The binder, a nanobody, covered a mostly helical surface of thymidine kinase, together with some adjoining loops. This surface mixed charged and polar side chains with aromatic and aliphatic ones.

Target sequence: MKYVGRLDVEMGGMFSGKSEELIRKCRRAEIAGNKVQVFKPKLDDRYSDTEVVTHYGRSIECEVVTNSQDLYRRVQPDTSVVAIDEVQFFDDRIYEIIMHLKRDKGIDVIVAGLDMWASGEPVMIVAKLAAVSNDVQKFHAVCQDTGEDAYISYCTVEKDGDVLVGGTDKYIALSEKAYLKRLNK

Starting nanobody: DVQLVESGGGLVQPGGSLRLSCAYSGSNISNGGIDWYRQAPGKERELVAGISKSYNSYADSTNYADSVKGRFTISRDSAKNTVYLQMNSLKPEDTAVYYCNALVVRAGDIYDYWGQGTQVTVSS

This is the structural model for those sequences.
Amino acid sequence: MKYVGRLDVEMGGMFSGKSEELIRKCRRAEIAGNKVQVFKPKLDDRYSDTEVVTHYGRSIECEVVTNSQDLYRRVQPDTSVVAIDEVQFFDDRIYEIIMHLKRDKGIDVIVAGLDMWASGEPVMIVAKLAAVSNDVQKFHAVCQDTGEDAYISYCTVEKDGDVLVGGTDKYIALSEKAYLKRLNK
Amino acid sequence: DVQLVESGGGLVQPGGSLRLSCAYSGSNISNGGIDWYRQAPGKERELVAGISKSYNSYADSTNYADSVKGRFTISRDSAKNTVYLQMNSLKPEDTAVYYCNALVVRAGDIYDYWGQGTQVTVSS
Repeated sequence: MKYVGRLDVEMGGMFSGKSEELIRKCRRAEIAGNKVQVFKPKLDDRYSDTEVVTHYGRSIECEVVTNSQDLYRRVQPDTSVVAIDEVQFFDDRIYEIIMHLKRDKGIDVIVAGLDMWASGEPVMIVAKLAAVSNDVQKFHAVCQDTGEDAYISYCTVEKDGDVLVGGTDKYIALSEKAYLKRLNK
Repeated sequence: DVQLVESGGGLVQPGGSLRLSCAYSGSNISNGGIDWYRQAPGKERELVAGISKSYNSYADSTNYADSVKGRFTISRDSAKNTVYLQMNSLKPEDTAVYYCNALVVRAGDIYDYWGQGTQVTVSS
């Protein structure tokens, strides 16, 4: 009988705790004796770090990969858990590769990714993975303007037509109400 | 059932340009992804550039190794079933055999197709 892996999705905005949950699950898998590989995508406008680092200082070693196929080629034969941070920055091959790892290789897969773009529009690859996953957690931060639950990663700098990668220097967490106020609605 | 054929390699001076072509066949590739790899003597194959589709549009999604960003451009002509790698500002360290590659996922299996490669030599 062939083992079929799990797919767990940790989704939410920036500052929401999704990467902390990814790290937590990876550490528990290591304690249970699993070989874990953690991947993140290479980001264009920053030095790629070999760690997944949370805003609260937790970290785990990771492999920085250029695209979905690069990720697949780095999965070792004895790996039983694959974790992928920032999954929304991979190309569309990531879906089929995740499903292959899960269904055909019997690997447990944990993904973390944005649920919404700064515009409030859904991040489609993360939504698709959530729909076919065994478990989904949707995280939120605290709204900087109001203190209520925040779902929007609002860009505080003028948009130049591109998605900007950054942390607290470029983005803040807002509730939908606070977001709409900033758009003058 | 997938075939990949590279062409366009050759000898070029530093600072020069070449355009590599990868002609592909097989119905499963038309909307899938194709990557360029290279292998210098005594080194492992390394990813150079990839092209695939975006979930948010029908536009192609491209990616590049840091060593070639700003110098190389990958593109696709679907009518000709061909992927191109435009290589500008070539450096001696770009000397390698260049391969195009398609990784095709099918039910229960993954198939890894490689071309035969084309030599690029950057030398004065």

All structures and binding effects described here were predicted by computation, and none was measured. Residues are numbered sequentially along each chain, not by an antibody scheme. Every mutation was in the binder, and the starting design was the first running best.

## Mutant 1

Glycine 33 to asparagine (CDR1) was paired with glycine 50 to serine (CDR2). The glycines had grazed target Arg93 and Asn67, respectively. Predicted binding was weaker. The asparagine hydrogen-bonded to target Asp92 and lay against Arg93, while the serine made little contact, so the contacts did not explain the loss.

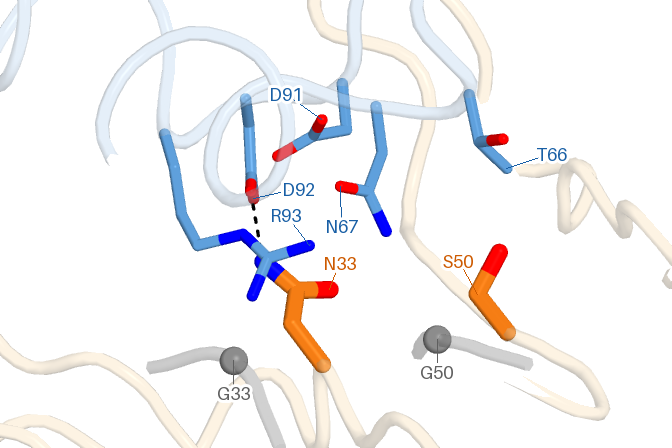
Glycine 33 to asparagine and glycine 50 to serine near target Asn67, Asp92 and Arg93, with old side chains gray, new ones orange and target residues blue. Only one of the repeated predictions is pictured each time, with dashes for its possible hydrogen bonds; only those that persist from model to model count as bonds in the text.

## Mutant 2

Lysine 53 to arginine (CDR2) came with valine 105 to phenylalanine (CDR3). The lysine had shared a backbone hydrogen bond with target Asp92, and the valine had rested on target Glu96. Predicted affinity was about the same, and neither was kept. A new salt bridge to target Asp92 and phenylalanine contact with target Ile97 brought no evident net benefit.

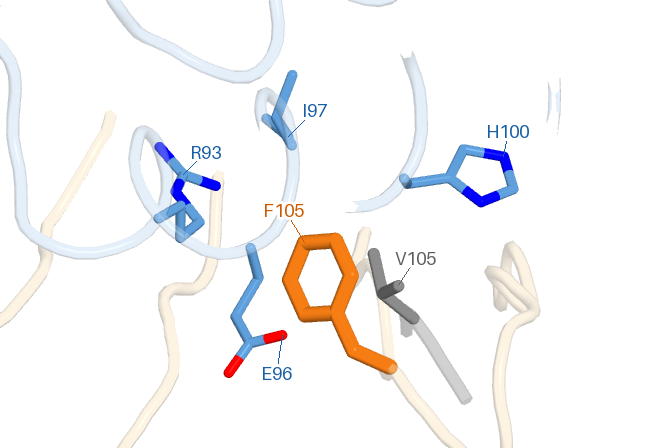
Valine 105 to phenylalanine beside target Glu96, Ile97 and His100.

## Mutant 3

The mutations were aspartate 35 to threonine (CDR1) and serine 52 to arginine (CDR2). The aspartate had hydrogen-bonded to target Asn67 and formed a salt bridge with Arg93, while the serine had touched target Asp91. Predicted affinity was far lower, and no reliable pose emerged. Removing an acid and adding a base near target Arg93 may have spoiled the charge match.

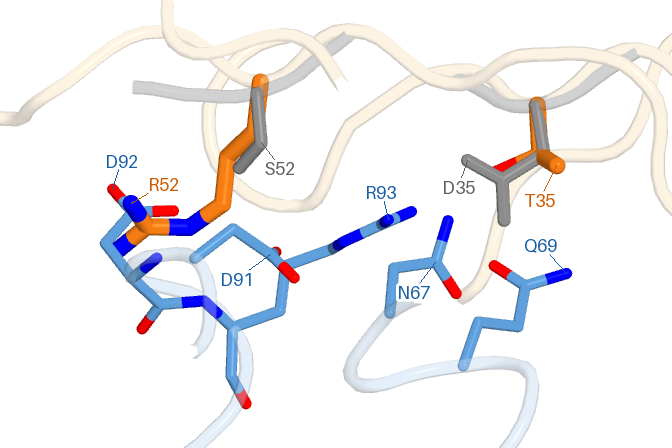
Serine 52 to arginine and aspartate 35 to threonine, overlaid on the earlier pose near target Asn67, Asp91 and Arg93.

## Mutant 4

Serine 54 to asparagine (CDR2) and valine 105 to glycine replaced residues that had, respectively, brushed target Asp92 and leaned on target Glu96. The pair was predicted to diminish binding. The pose was uncertain, but losing the valine's nonpolar surface was a plausible cost.

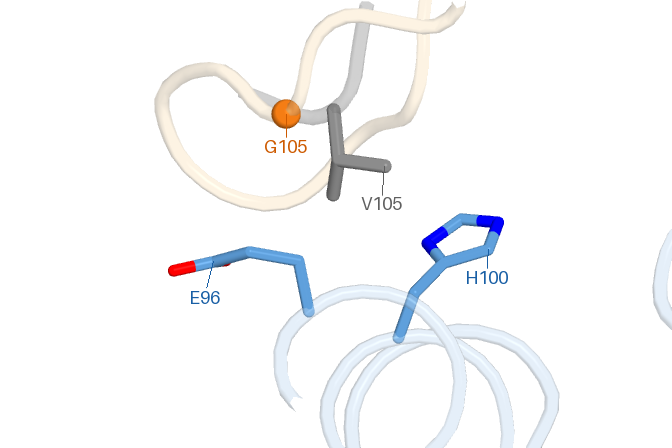
Valine 105 to glycine near target Glu96 and His100.

## Mutant 5

In CDR3, leucine 103 to valine accompanied glycine 108 to serine. The leucine had lain against target Gln69, and the glycine had just reached target Asp104. The predicted effect was strongly negative, and the binder could not be placed with confidence. The shorter, beta-branched valine may have fitted poorly, though the serine could also have contributed.

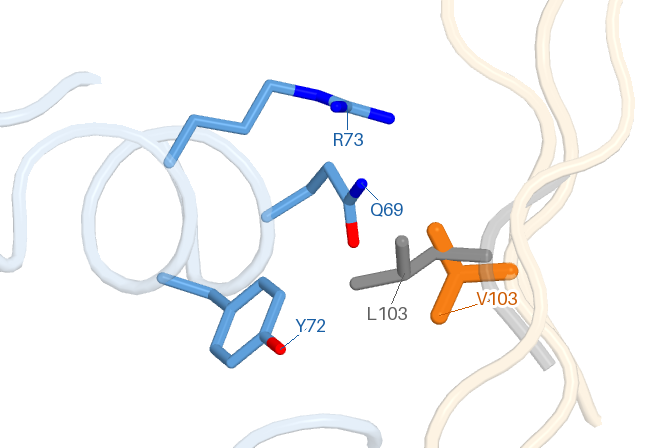
Leucine 103 to valine beside target Gln69, Tyr72 and Arg73.

## Mutant 6

Serine 52 to glycine and valine 105 to isoleucine altered the contacts with target Asp91 and Glu96, respectively. Predicted binding was stronger, and this became the running best. The glycine made no lasting contact, while the isoleucine spanned target Glu96, Ile97 and His100. Elsewhere, binder Tyr55, Tyr64 and Leu103 gained hydrogen bonds. A fuller fit against the helix, a more flexible CDR2, or both may have helped.

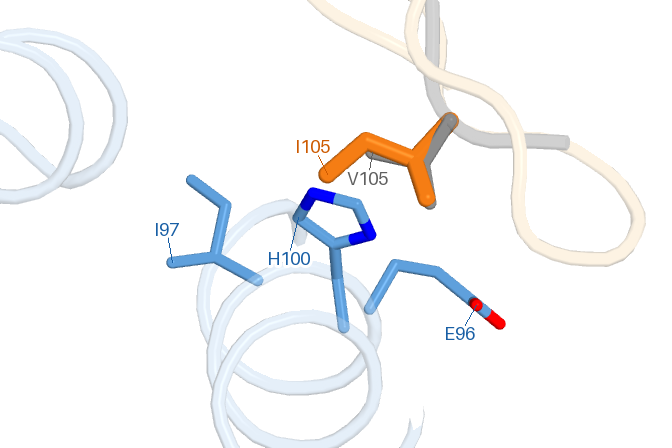
Valine 105 to isoleucine beside target Glu96, Ile97 and His100.

## Mutant 7

Glycine 108 to tyrosine joined isoleucine 110 to valine in CDR3. The glycine had skimmed target His100 and Asp104, and the isoleucine had sat against target Tyr72 and His100. Predicted binding hardly changed, and the running best stayed. The valine kept both ring contacts and the tyrosine only grazed target Asp104, suggesting little was gained or lost.

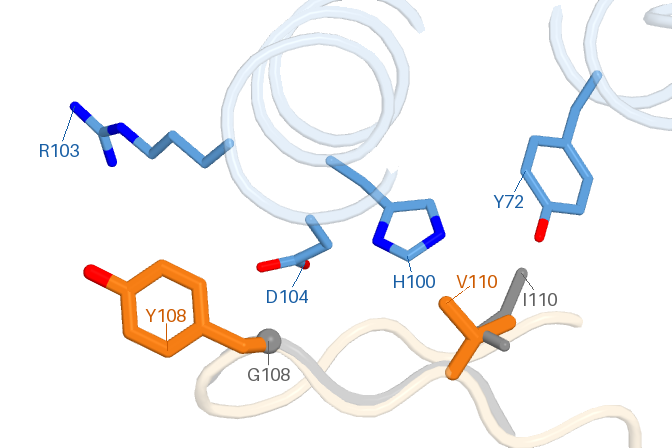
Isoleucine 110 to valine and glycine 108 to tyrosine near target Tyr72, His100 and Asp104.

## Mutant 8

Leucine 103 to methionine was combined with isoleucine 110 to valine. The leucine had touched target Gln69 and Tyr72, with a backbone hydrogen bond to the former, and the isoleucine had met target Tyr72 and His100. Predicted affinity was higher, and both were carried forward. Those contacts survived, and the methionine also reached target Arg73. Its long, flexible chain probably suited this helix, although it was not tested alone.

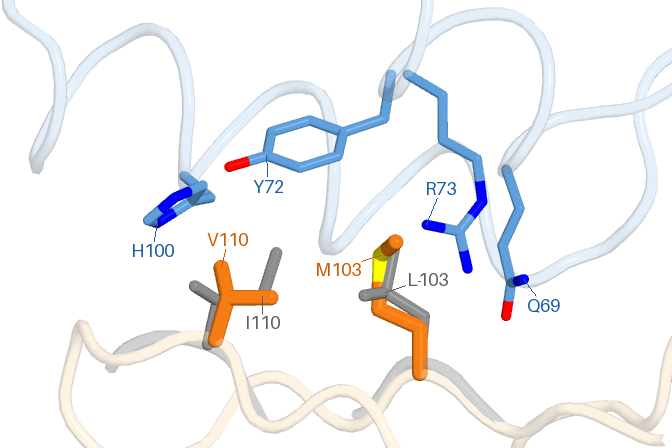
Leucine 103 to methionine and isoleucine 110 to valine beside target Gln69, Tyr72, Arg73 and His100.

## Mutant 9

This mutant carried aspartate 35 to leucine and asparagine 101 to glutamate (CDR3). The aspartate had bonded to target Asn67, Gln69 and Arg93, and the asparagine to target Gln69 and Arg73. Predicted binding was much weaker, with no dependable pose. Leucine's side chain cannot hydrogen-bond and glutamate is longer than asparagine, so the polar network likely broke down.

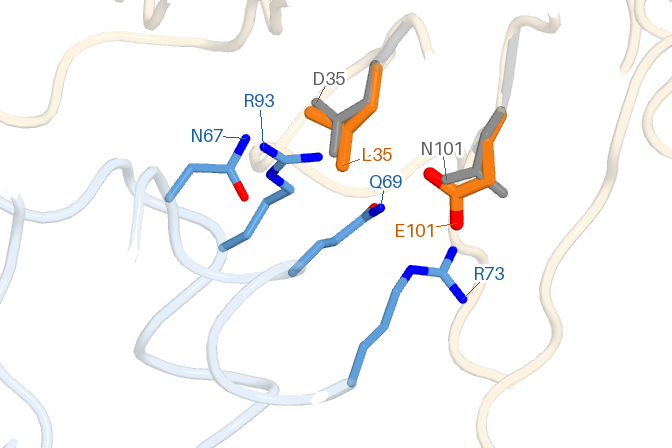
Aspartate 35 to leucine and asparagine 101 to glutamate, overlaid on the earlier pose near target Asn67, Gln69, Arg73 and Arg93.

## Mutant 10

Glycine 33 to glutamine came with isoleucine 105 to tyrosine. The glycine had lightly touched target Gln69 and Arg93, and the isoleucine had covered target Glu96, Ile97 and His100. Together they were predicted to diminish binding greatly. The glutamine met target Gln69, while the tyrosine kept only His100 of those three and hydrogen-bonded to target Asp104. Binder Asp35 lost its salt bridge to target Arg93, perhaps through crowding.

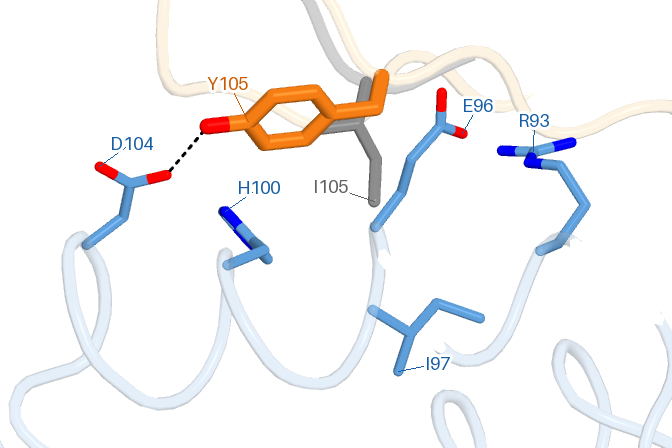
Isoleucine 105 to tyrosine near target Glu96, Ile97, His100 and Asp104.

## Mutant 11

Aspartate 35 to tryptophan was paired with alanine 102 to asparagine (CDR3). The aspartate had linked target Asn67, Gln69 and Arg93, whereas the alanine had scarcely reached Gln69. Predicted affinity was far lower. The pose was unresolved, but a bulky, uncharged ring probably could not stand in for the small acid.

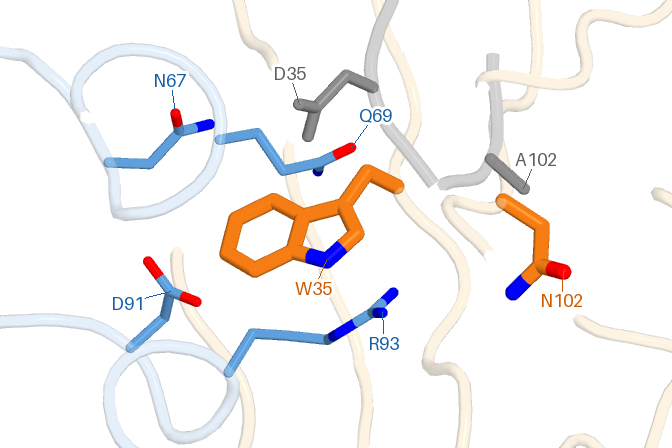
Aspartate 35 to tryptophan and alanine 102 to asparagine near target Asn67, Gln69 and Arg93.

## Mutant 12

The mutations were glycine 33 to tryptophan and methionine 103 to aspartate. The glycine had bordered target Gln69 and Arg93, and the methionine had stretched across target Gln69, Tyr72 and Arg73. The predicted effect was large and negative. The tryptophan pressed on target Asp91 and Arg93, and the aspartate engaged only target Gln69. Binder Asp35 and Tyr37 each lost a hydrogen bond, suggesting that added bulk, lost nonpolar contact, or both disturbed the neighbors.

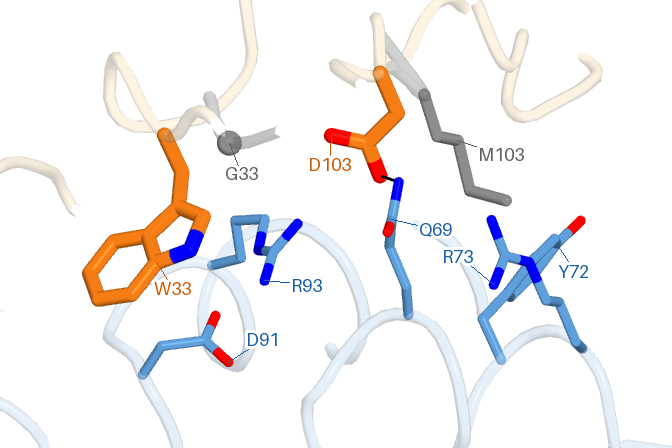
Methionine 103 to aspartate and glycine 33 to tryptophan near target Gln69, Tyr72, Arg73 and Arg93.

## Mutant 13

Asparagine 56 to aspartate (CDR2) accompanied aspartate 109 to glutamate (CDR3). The asparagine had rested on and hydrogen-bonded to target Trp117, while binder Asp109 had no persistent contact. The pair was predicted to boost binding and entered the running best. Binder Asp56 kept those interactions, reached target Val123 and Met124, and hydrogen-bonded to the Met124 backbone. The glutamate stayed unengaged, so a better fit at position 56 was the likelier, though unproven, explanation.

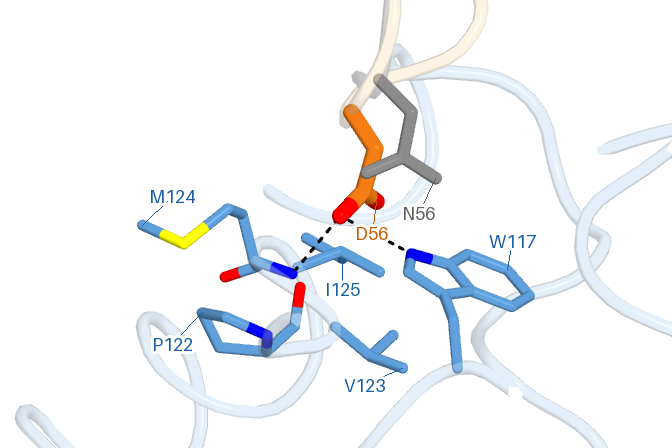
Asparagine 56 to aspartate beside target Trp117, Val123 and Met124.

## Mutant 14

Methionine 103 to leucine came with isoleucine 105 to tyrosine. The methionine had contacted target Gln69, Tyr72 and Arg73, and the isoleucine target Glu96, Ile97 and His100. This mutant's predicted binding was weaker. The leucine fell short of target Arg73, while the tyrosine kept all three partners. Either the shorter reach or an awkwardly fitting ring may have been responsible.

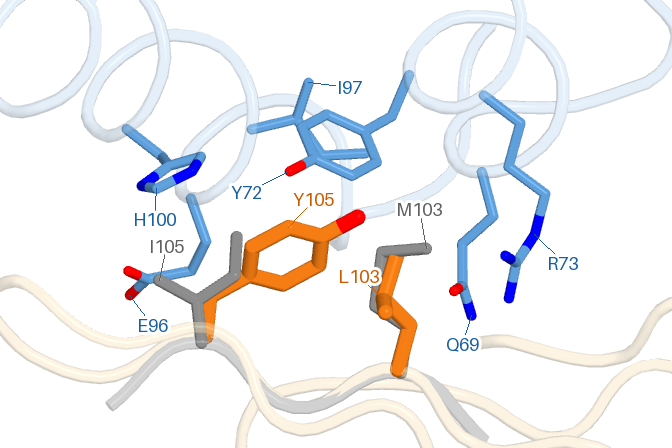
Isoleucine 105 to tyrosine and methionine 103 to leucine near target Tyr72, Arg73, Ile97 and His100.

## Mutant 15

Valine 104 to leucine and alanine 107 to glycine changed CDR3 residues with no stable target contact. The predicted effect was neutral, and neither was kept. Both positions remained unengaged. Binder Met103 lost its backbone bond to target Gln69 and its contact with Arg73, with no clear reason why this cost so little.

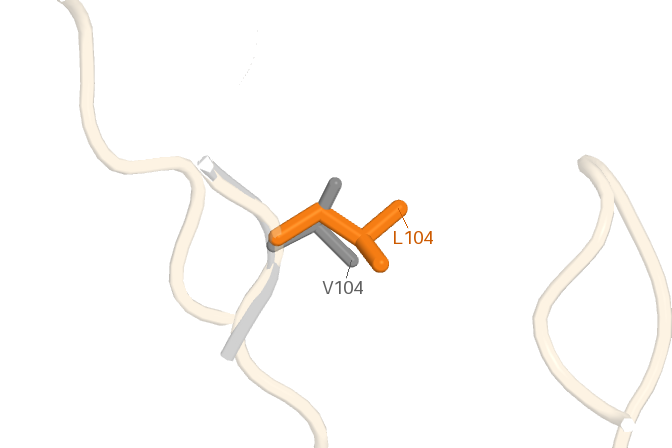
Valine 104 to leucine, with no target residue close enough to draw.

## Mutant 16

Isoleucine 29 to valine (CDR1) was combined with alanine 107 to glycine. Neither old residue had consistently touched the target. Predicted affinity was essentially unchanged, and the running best stood. The replacements made no lasting contact either, which probably explained the tolerance.

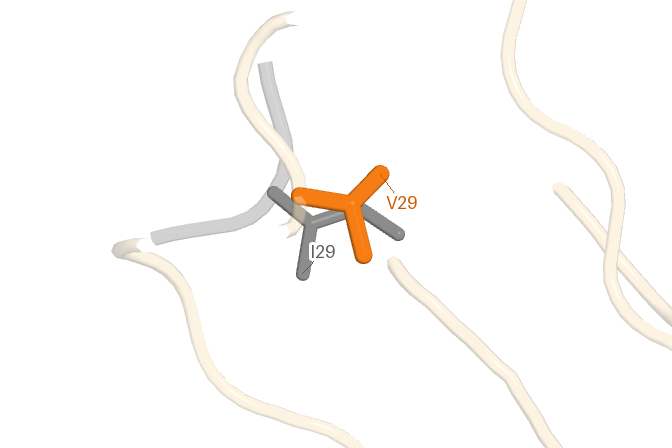
Isoleucine 29 to valine, with no target residue near enough to show.

## What the predictions favored

The overall best was mutant 13, with predicted binding far stronger than the starting design's and a confidently modelled interface. It had acquired Gly52, Asp56, Met103, Ile105, Glu109 and Val110.

Final nanobody: DVQLVESGGGLVQPGGSLRLSCAYSGSNISNGGIDWYRQAPGKERELVAGIGKSYDSYADSTNYADSVKGRFTISRDSAKNTVYLQMNSLKPEDTAVYYCNAMVIRAGEVYDYWGQGTQVTVSS

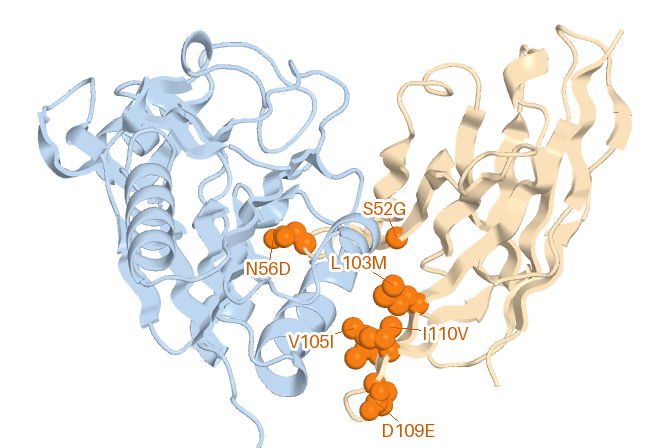
The final complex, with the target pale blue, the binder pale orange and side chains that differ from the start as orange spheres.

The predictions favored a polar network built on a small acid, binder Asp35, facing target Asn67, Gln69 and Arg93. Binder Tyr37, Asn101 and Asp112 engaged target Arg73, and binder framework residues Leu47, Asn63, Asp66 and Lys69 widened the interface.

In CDR3 they favored nonpolar, nonaromatic side chains: methionine at 103 reaching target Arg73, isoleucine at 105 over target Glu96, Ile97 and His100, and valine or isoleucine at 110 against target Tyr72 and His100. In CDR2, the favored design had glycine at 52, tyrosine at 55 against target Ile125 and Lys128, and aspartate at 56 beside target Trp117 and Met124.

The predictions argued against replacing binder Asp35, adding a side chain at 33, shortening 103, or putting glycine or tyrosine at 105. Because the mutations came in pairs, each single-position preference remained an inference.